Student: The target is acylphosphatase from Candidatus Methanollivieraceae: MRLKAMISGRVHDIGYRVFLTNIALEFGTDRFNVFNTFMEGKESVVCLIDAEEEILNALKERINTQIPDGVIIEEIKYADYKNTVPPIERCMQVLKNRRFLACENVPQQNVSFCVHQIRDLIAFSRHEIKDFVAYANL

The starting nanobody, numbered sequentially along its chain, is: QVQLQESGGGLVQAGGSLRLSCKASGIISGLDIITWYRQAPGKERELVALIYSDGETDTVDSVKGRFTISRDNVQNTVYLEMNNLKPEDTAVYYCNAENFVDEEDYWGQGTQVTVSS

Structure prediction before any mutation:
């Protein structure tokens, strides 16, 4: 089953996409994408997930209940998604390549959390990325 | 409303190159993802490459290094540059655009790519 989650609020470049990707990895989701957009002028994050219904329900519960420090959620919408969801490795690579931008707008008190979320993403995917040594030098 | 028009398909020899275009007309602000799909006869439609509103791109492994997706915001056109074409790339290529605000997705009519050995 395929789901889209549209999350609006203060959600851009504060580690939220990395946080959401780590949740998807924790549930073993292999078809997942996440990206920034704007909806009606508001910062928004879109998640696309293709998984079994039990996994989709667990992901929705985590998204609804686990809000990282510094994130403000004003609205969450869920709907069925009709199109192909790419492999999670694609979005992992994008987020790793843009890790500086993912935390660019983090208030000083939240810098440690944002850095930890990026490190968790890197550590979780070690066995799936042959060139992990390049990230160890950061 | 958005209308998509593909062009640039045709017949090419294996090892050759083509550039497909997907021109968007109408209200084009708010297109969050633009995706190239392809469908060979008797097969399911498959994702080939996509580009996000922030300029990030992705391509499937079978075409990685050979196909490149790009966007020209002045021309409101998304391109698929296809190099080192193989007979297995023979398909009808479609562009798709998604706007998550109005929950509509838009499809072009498709353009045929035929790669002869």
């Amino acid at each position: 089953m395929r789901l889209k989650a549209m999350i609006s609020g203060r959600v851009h470049d504060i580690g939220y996409r990395v946080f959401l990707t780590n949740i998807a990895l924790e549930f073993g989701t292999d078809r997942f994408n996440v990206f920034n957009t704007f909806m009606e002028g508001k910062e928004s994050v879109v998640c696309l997930i293709d998984a079994e219904e039990e996994i989709l329900n667990a992901l929705k519960e985590r998204i609804n209940t686990q809000i990282p420090d510094g994130v403000i959620i004003e609205e969450i919408k869920y709907a069925d998604y009709k199109n192909t969801v790419p492999p999670i490795e694609r979005c992992m690579q994008v987020l790793k390549n843009r890790r500086f931008l993912a935390c660019e707008n983090v208030p000083q008190q939240n810098v440690s959390f944002c850095v930890h979320q990026i490190r968790d993403l890197i550590a979780f995917s070690r066995h799936e990325i042959k060139d992990f040594v390049a990230y160890a030098n950061l | 409303q958005v209308q998509l028009q593909e062009s640039g398909g045709g017949l090419v020899q294996a090892g050759g190159s083509l550039r497909l275009s997907c021109k968007a007309s109408g209200i084009i602000s708010g297109l969050d993802i633009i995706t190239w799909y392809r469908q060979a006869p008797g097969k399911e439609r498959e994702l080939v490459a996509l580009i996000y509103s922030d300029g990030e791109t992705d391509t499937v492994d079978s075409v990685k290094g050979r196909f490149t997706i790009s966007r020209d915001n002045v021309q409101n056109t998304v391109y698929l540059e296809m190099n080192n074409l193989k007979p297995e790339d023979t398909a009808v290529y479609y562009c798709n655009a998604e706007n998550f605000v109005d929950e509509e997705d838009y499809w072009g009519q498709g353009t045929q790519v035929t790669v002869s050995s």

Tutor: All structures and binding effects here are computed predictions, not laboratory measurements.

Student: The first candidate changes the binder's I to L at position 33 in CDR1, E to Q at 56 in CDR2, and F to Y at 100 in CDR3. The starting design has no reliable pose, so their contacts are unknown. Is the prediction stronger binding, weaker binding or no change?

Tutor: Weaker predicted binding. The candidate has no reliable pose either, so contacts cannot explain why.

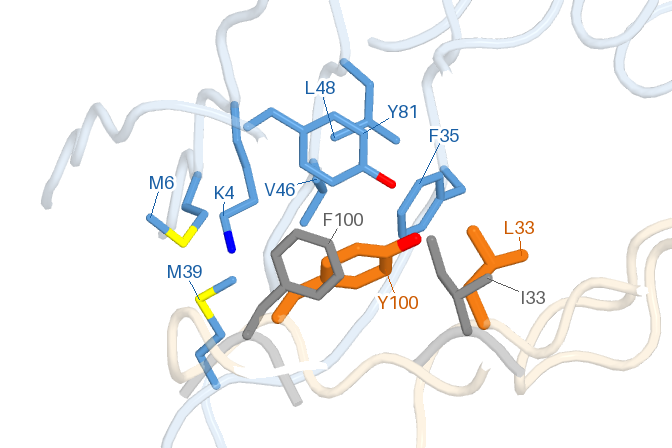
F to Y at 100 and I to L at 33 near target F35, L48 and Y81, with old side chains gray, new ones orange and target residues blue. Here and below, any dashes link polar atoms that lie close in one sampled model; the text counts only contacts that most of the models share.

Student: Do E to K at position 98 and D to H at 105, both in CDR3, compromise predicted binding?

Tutor: Yes, they are predicted to. Two negative charges go and a positive one arrives, but the binder's placement remains too uncertain to blame that.

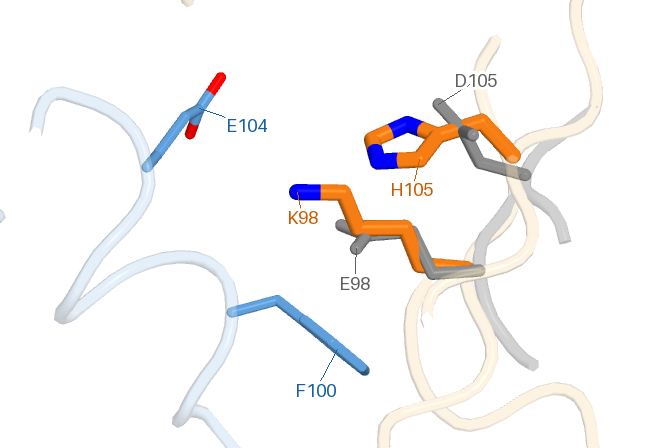
E to K at 98 and D to H at 105 with target F100 and E104, the old binder overlaid on the new pose.

Student: What would you expect from D to W at position 54 in CDR2, with F to I at 100?

Tutor: Probably weaker binding. Again there is no trustworthy pose, and the two edits cannot be separated.

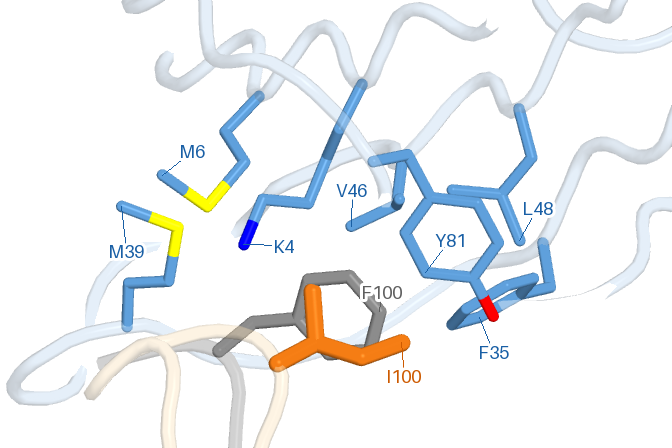
F to I at 100 with target K4, F35, L48 and Y81.

Student: Take I to F at position 33, Y to L at 52 in CDR2, and E to S at 103 in CDR3. Does the model show affinity gained or lost?

Tutor: Lost, in the model, with no dependable contacts to suggest a cause.

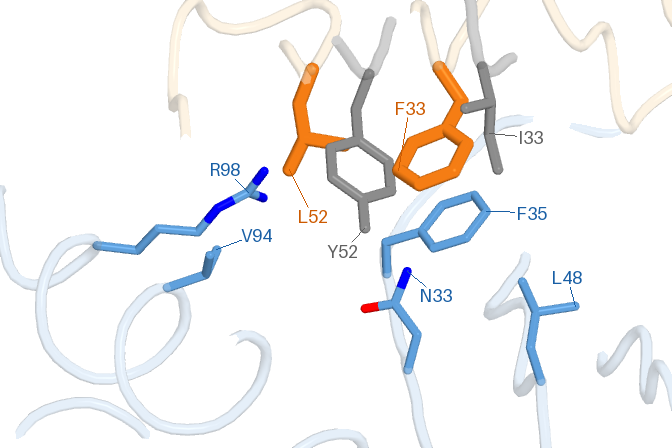
I to F at 33 and Y to L at 52 with target N33, F35 and V94.

Student: Does E to W at position 103 alone give better predicted affinity than the start?

Tutor: No, poorer predicted affinity. A large aromatic ring replaces an acid, but the pose stays unresolved. The starting design remains the current lead.

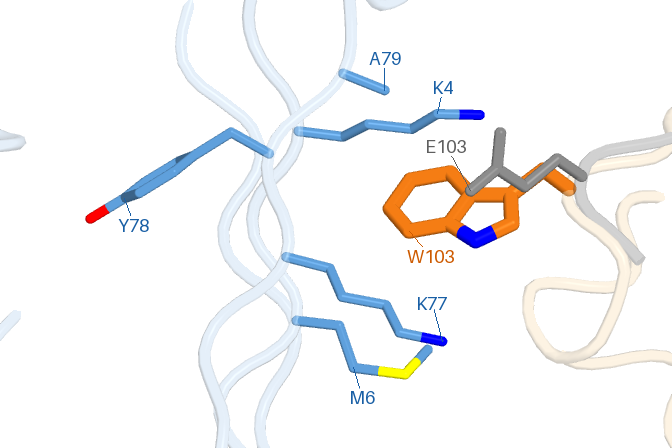
E to W at 103 with target K4, M6 and Y78.

Student: How would you sort F to V at position 100: predicted stronger, weaker or unchanged?

Tutor: Much stronger in the prediction, and it becomes the current lead. A credible pose appears, with V100 lying against target F35 and its backbone hydrogen bonding to target K4. A compact side chain may let the loop settle against the target's strands where larger ones cannot. That fits the results with Y and I, although both came with other edits.

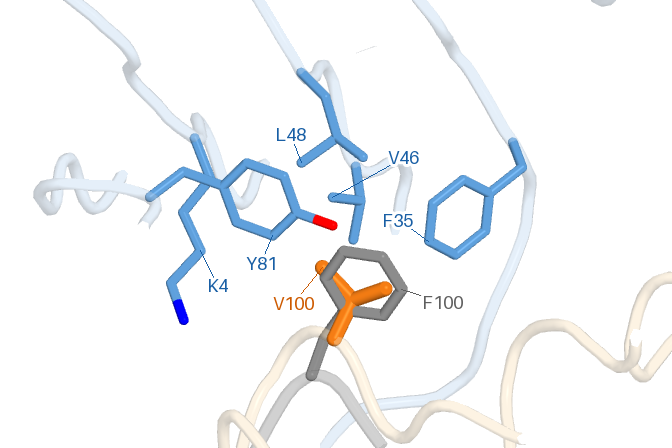
F to V at 100 with target K4, F35 and L48, the old binder overlaid on the new pose.

Student: Next come Y to V at position 52, E to L at 56 and E to R at 98. Y52 hydrogen bonds to target N33 and rests on F35. E56 forms salt bridges with target R17 and R98 and touches V94. E98 hydrogen bonds to target Y81 and N83. Is predicted binding compromised?

Tutor: Yes, severely, and the model can no longer place the binder with confidence. The edits remove a hydroxyl-bearing ring, strip the acid from between two arginines and reverse a charge. Any of these could be responsible.

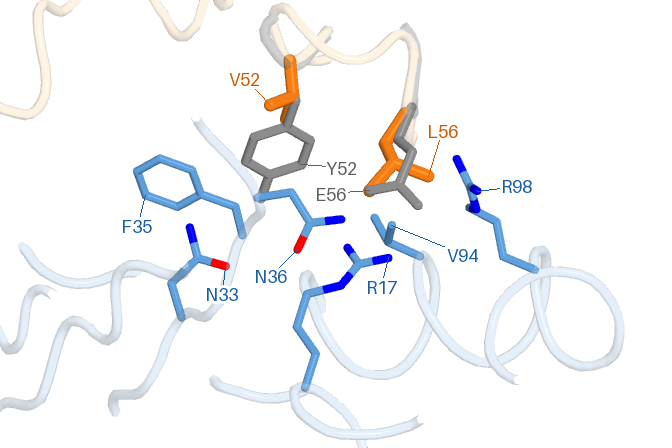
E to L at 56 and Y to V at 52 with target R17, N33, F35 and R98, the variant overlaid on the earlier pose.

Student: S53 in CDR2 only brushes target N36 and T37. What do you expect from S to A at position 53?

Tutor: Probably stronger binding, so this is now the current lead. A53 sits against target T37, perhaps because a methyl group suits that spot better than a hydroxyl with no partner. Binder D54 gains a hydrogen bond to target N36, though it also nears the like-charged target D13. Binder L50 reaches target R90, while D58 loses its salt bridge to that arginine and D32 slips off target F35.

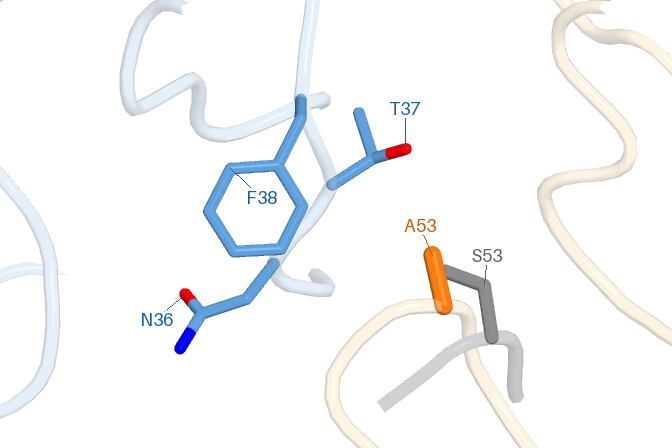
S to A at 53 with target N36, T37 and F38.

Student: Consider Y to F at position 52 with E to W at 98. Y52 still meets target N33 and F35, and E98 still bonds to target Y81 and N83. Is predicted affinity gained or lost?

Tutor: Predicted affinity drops sharply, and no reliable pose remains. F keeps the ring but lacks the hydroxyl, and W cannot accept hydrogen bonds as a carboxylate does. Those polar links probably matter, though neither is tested alone.

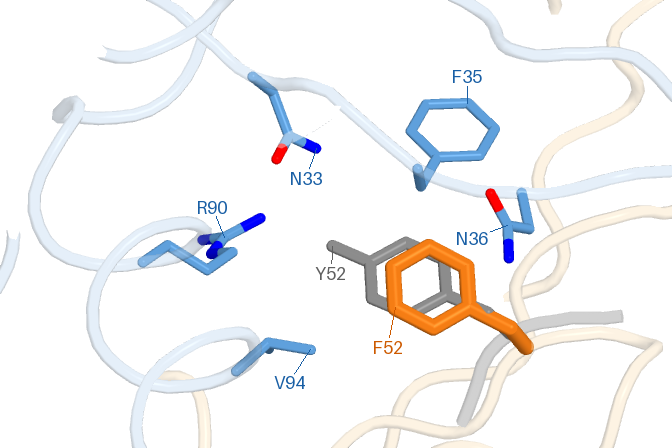
Y to F at 52 with target N33, F35 and V94, the variant overlaid on the earlier pose.

Student: D58 in CDR2 lies against target V94. Does D to T at position 58 give better modelled affinity than the current lead?

Tutor: No, far poorer modelled affinity. The pose shifts, and T58 touches target R90 instead. Binder L50 loses R90, and D54 trades its hydrogen bond to target N36 for a salt bridge to R17. Removing an acid near an arginine may unsettle this arrangement, but the contacts give no clear explanation.

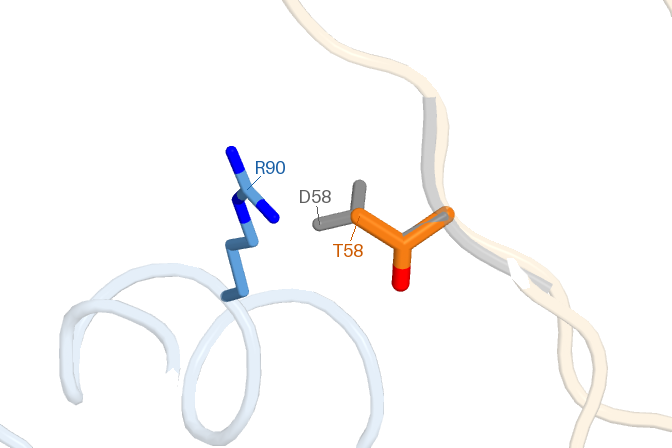
D to T at 58 with target R90, the old binder overlaid on the new pose.

Student: What about I to R at position 33 with D to E at 58? I33 rests on target F35, and D58 on target V94. Predicted stronger, weaker or unchanged?

Tutor: Much weaker, by prediction. The binder shifts, R33 hydrogen bonds to target T84, and E58 only grazes target R90. Binder D32 and A53 both lose hold of target T37. A long, charged side chain may be a poor substitute for a hydrophobic one beside F35, although the longer acid could also contribute.

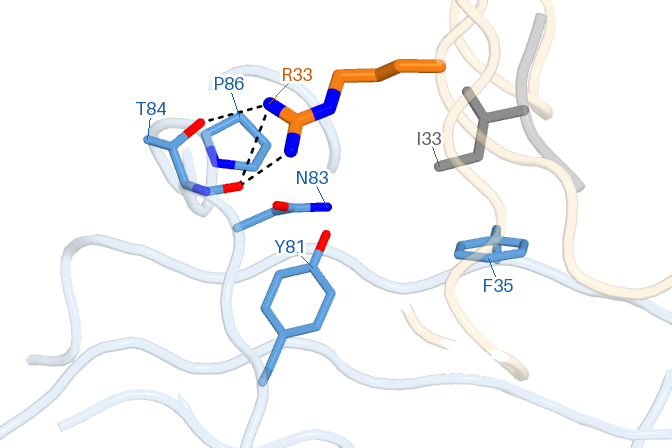
I to R at 33 with target F35, N83 and T84.

Student: Now V to I at position 101 and E to D at 103. V101 touches target M39 and bonds through its backbone to K4. E103 forms a salt bridge with target K4 and contacts Y81 and K82. Do these compromise predicted binding?

Tutor: No, they are a predicted improvement and are carried forward. I101 keeps those contacts and adds target M6, while D103 keeps the salt bridge and a hydrogen bond to target K82. Binder V100 gains target Y81, D32 returns to target F35, and D58 replaces L50 at target R90 with a salt bridge. The extra carbon plausibly fills space between the methionines while the shorter acid preserves the charge pairing, but neither edit can take sole credit.

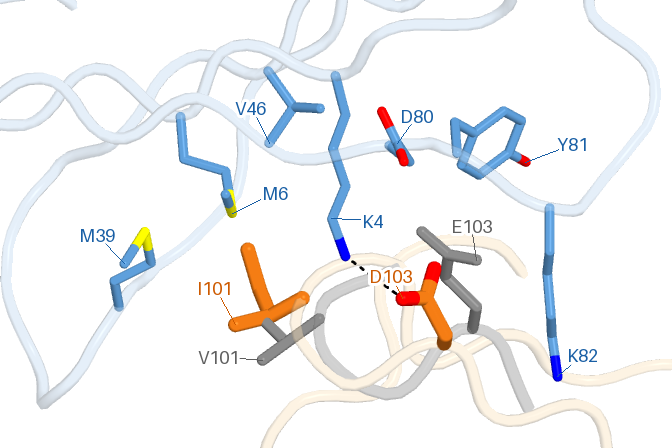
E to D at 103 and V to I at 101 with target K4, M6, M39 and K82.

Student: D32 in CDR1 touches target F35 and T37 and hydrogen bonds to T37. What do you expect from D to L at position 32?

Tutor: Probably much weaker binding, and the pose becomes unreliable. Leucine is similar in size but cannot make that side-chain hydrogen bond, which suggests this spot needs a polar group.

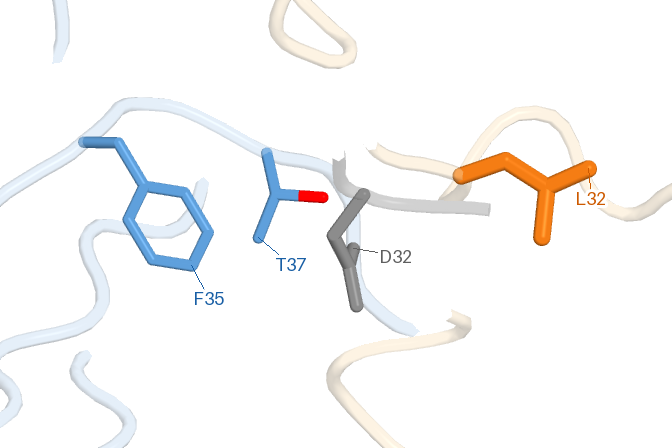
D to L at 32 with target F35 and T37, the variant overlaid on the earlier pose.

Student: And D to G at position 32, from the same contacts: does predicted affinity rise or fall?

Tutor: It is predicted to fall, though less than with leucine. G32 hardly reaches target T37. Binder D103 adds contacts around target Y81 to N83, but V100 loses Y81 and I101 loses target M6. Glycine also gives up the hydrogen bond, but perhaps costs less because it puts no greasy bulk beside T37.

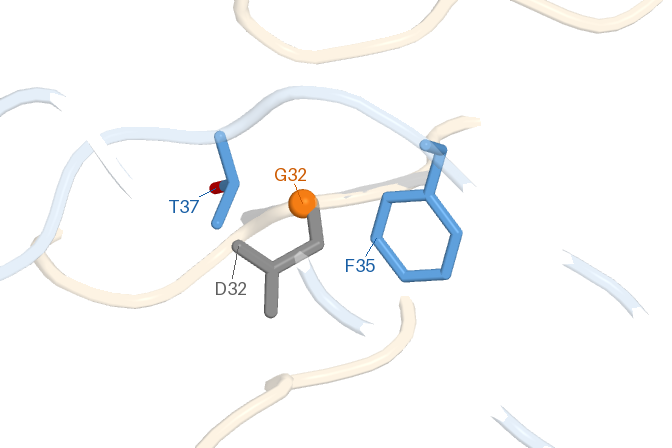
D to G at 32 with target F35 and T37.

Student: Take L to F at position 31 in CDR1, I to L at 33 and D to T at 58. L31 has no steady contact, I33 lies on target F35, and D58 pairs with target R90 and touches V94. Is predicted affinity better than the current lead's?

Tutor: Yes, better predicted affinity, and all three are kept. F31 has no steady contact either, and L33 stays on F35. T58 hydrogen bonds to target R90 and Q93 while touching V94, and binder L47 and T59 also engage R90, although A53 and D54 lose their target contacts. Threonine's hydroxyl and methyl seem to suit this partly polar helix. Yet the same edit alone was predicted to hurt badly earlier, so its value apparently depends on the accompanying edits or the changed CDR3.

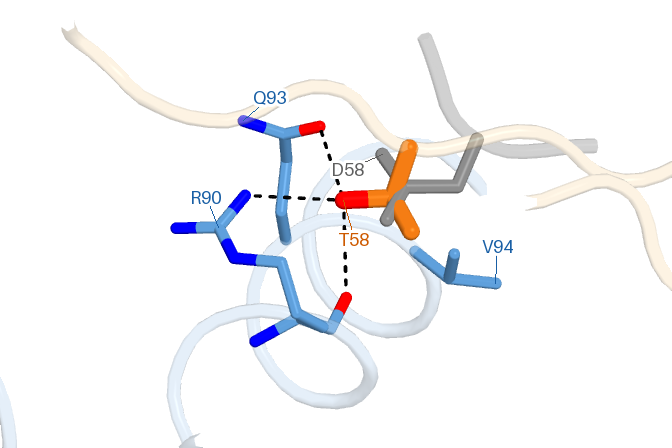
D to T at 58 with target R90, Q93 and V94.

Student: Then D to N at position 32, L to F at 33 and T to N at 58. D32 bonds to target T37, both D32 and L33 touch target F35, and T58 holds target R90, Q93 and V94. Predicted stronger, weaker or unchanged?

Tutor: Much weaker in the prediction. N32 keeps its contacts and F33 adds target L48, but N58 retains only R90. Binder L47 loses target R90, T59 loses target Q93, and I101 loses target T37. A looser grip on the helix is a plausible cause, though the lost charge at 32 or added bulk at 33 may share the blame.

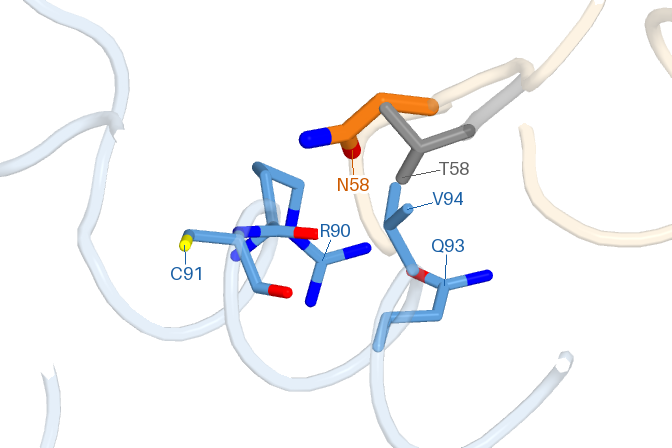
T to N at 58 with target R90, Q93 and V94.

Student: Which design comes out best overall?

Tutor: The one carrying F31, L33, A53, T58, V100, I101 and D103. It has a confident modelled interface and is predicted to bind far better than the start: QVQLQESGGGLVQAGGSLRLSCKASGIISGFDLITWYRQAPGKERELVALIYADGETTTVDSVKGRFTISRDNVQNTVYLEMNNLKPEDTAVYYCNAENVIDDEDYWGQGTQVTVSS

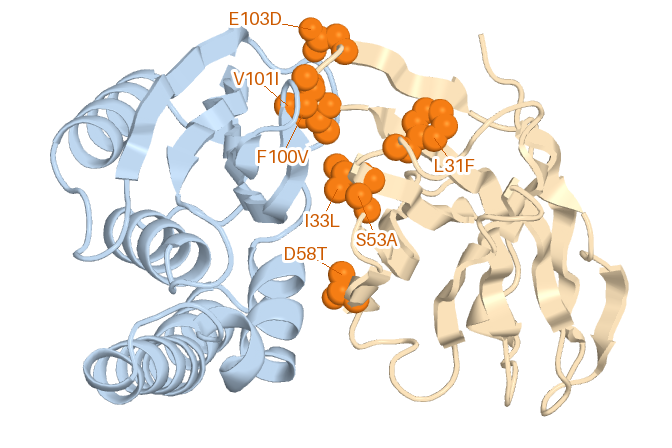
The final complex, target pale blue and binder pale orange, with side chains that differ from the start as orange spheres.

Student: What does this target want from a binder?

Tutor: The predictions favor modestly sized hydrophobic side chains on its strands: binder V100 against target F35, L48 and Y81, I101 against target M6, T37 and M39, and L33 against F35. Small A53 also helps, though its contact does not persist.

Around that core, they favor matched polar partners. Binder E56 pairs with target R17 and R98, and D103 with target K4. Binder D32 hydrogen bonds to target T37, Y52 to target N33, and E98 and D105 to target N83, with E98 also bonding to Y81. On the target helix bearing R90, Q93 and V94, they favor binder T58, supported by L47, T59 and V60, but only in the setting of the later edits.

They argue against an aromatic ring at binder position 100 and against leucine or glycine at 32. Less certainly, since those edits came in groups, they discourage arginine or phenylalanine at 33, removing the hydroxyl at 52, and replacing the acids at 56 and 98.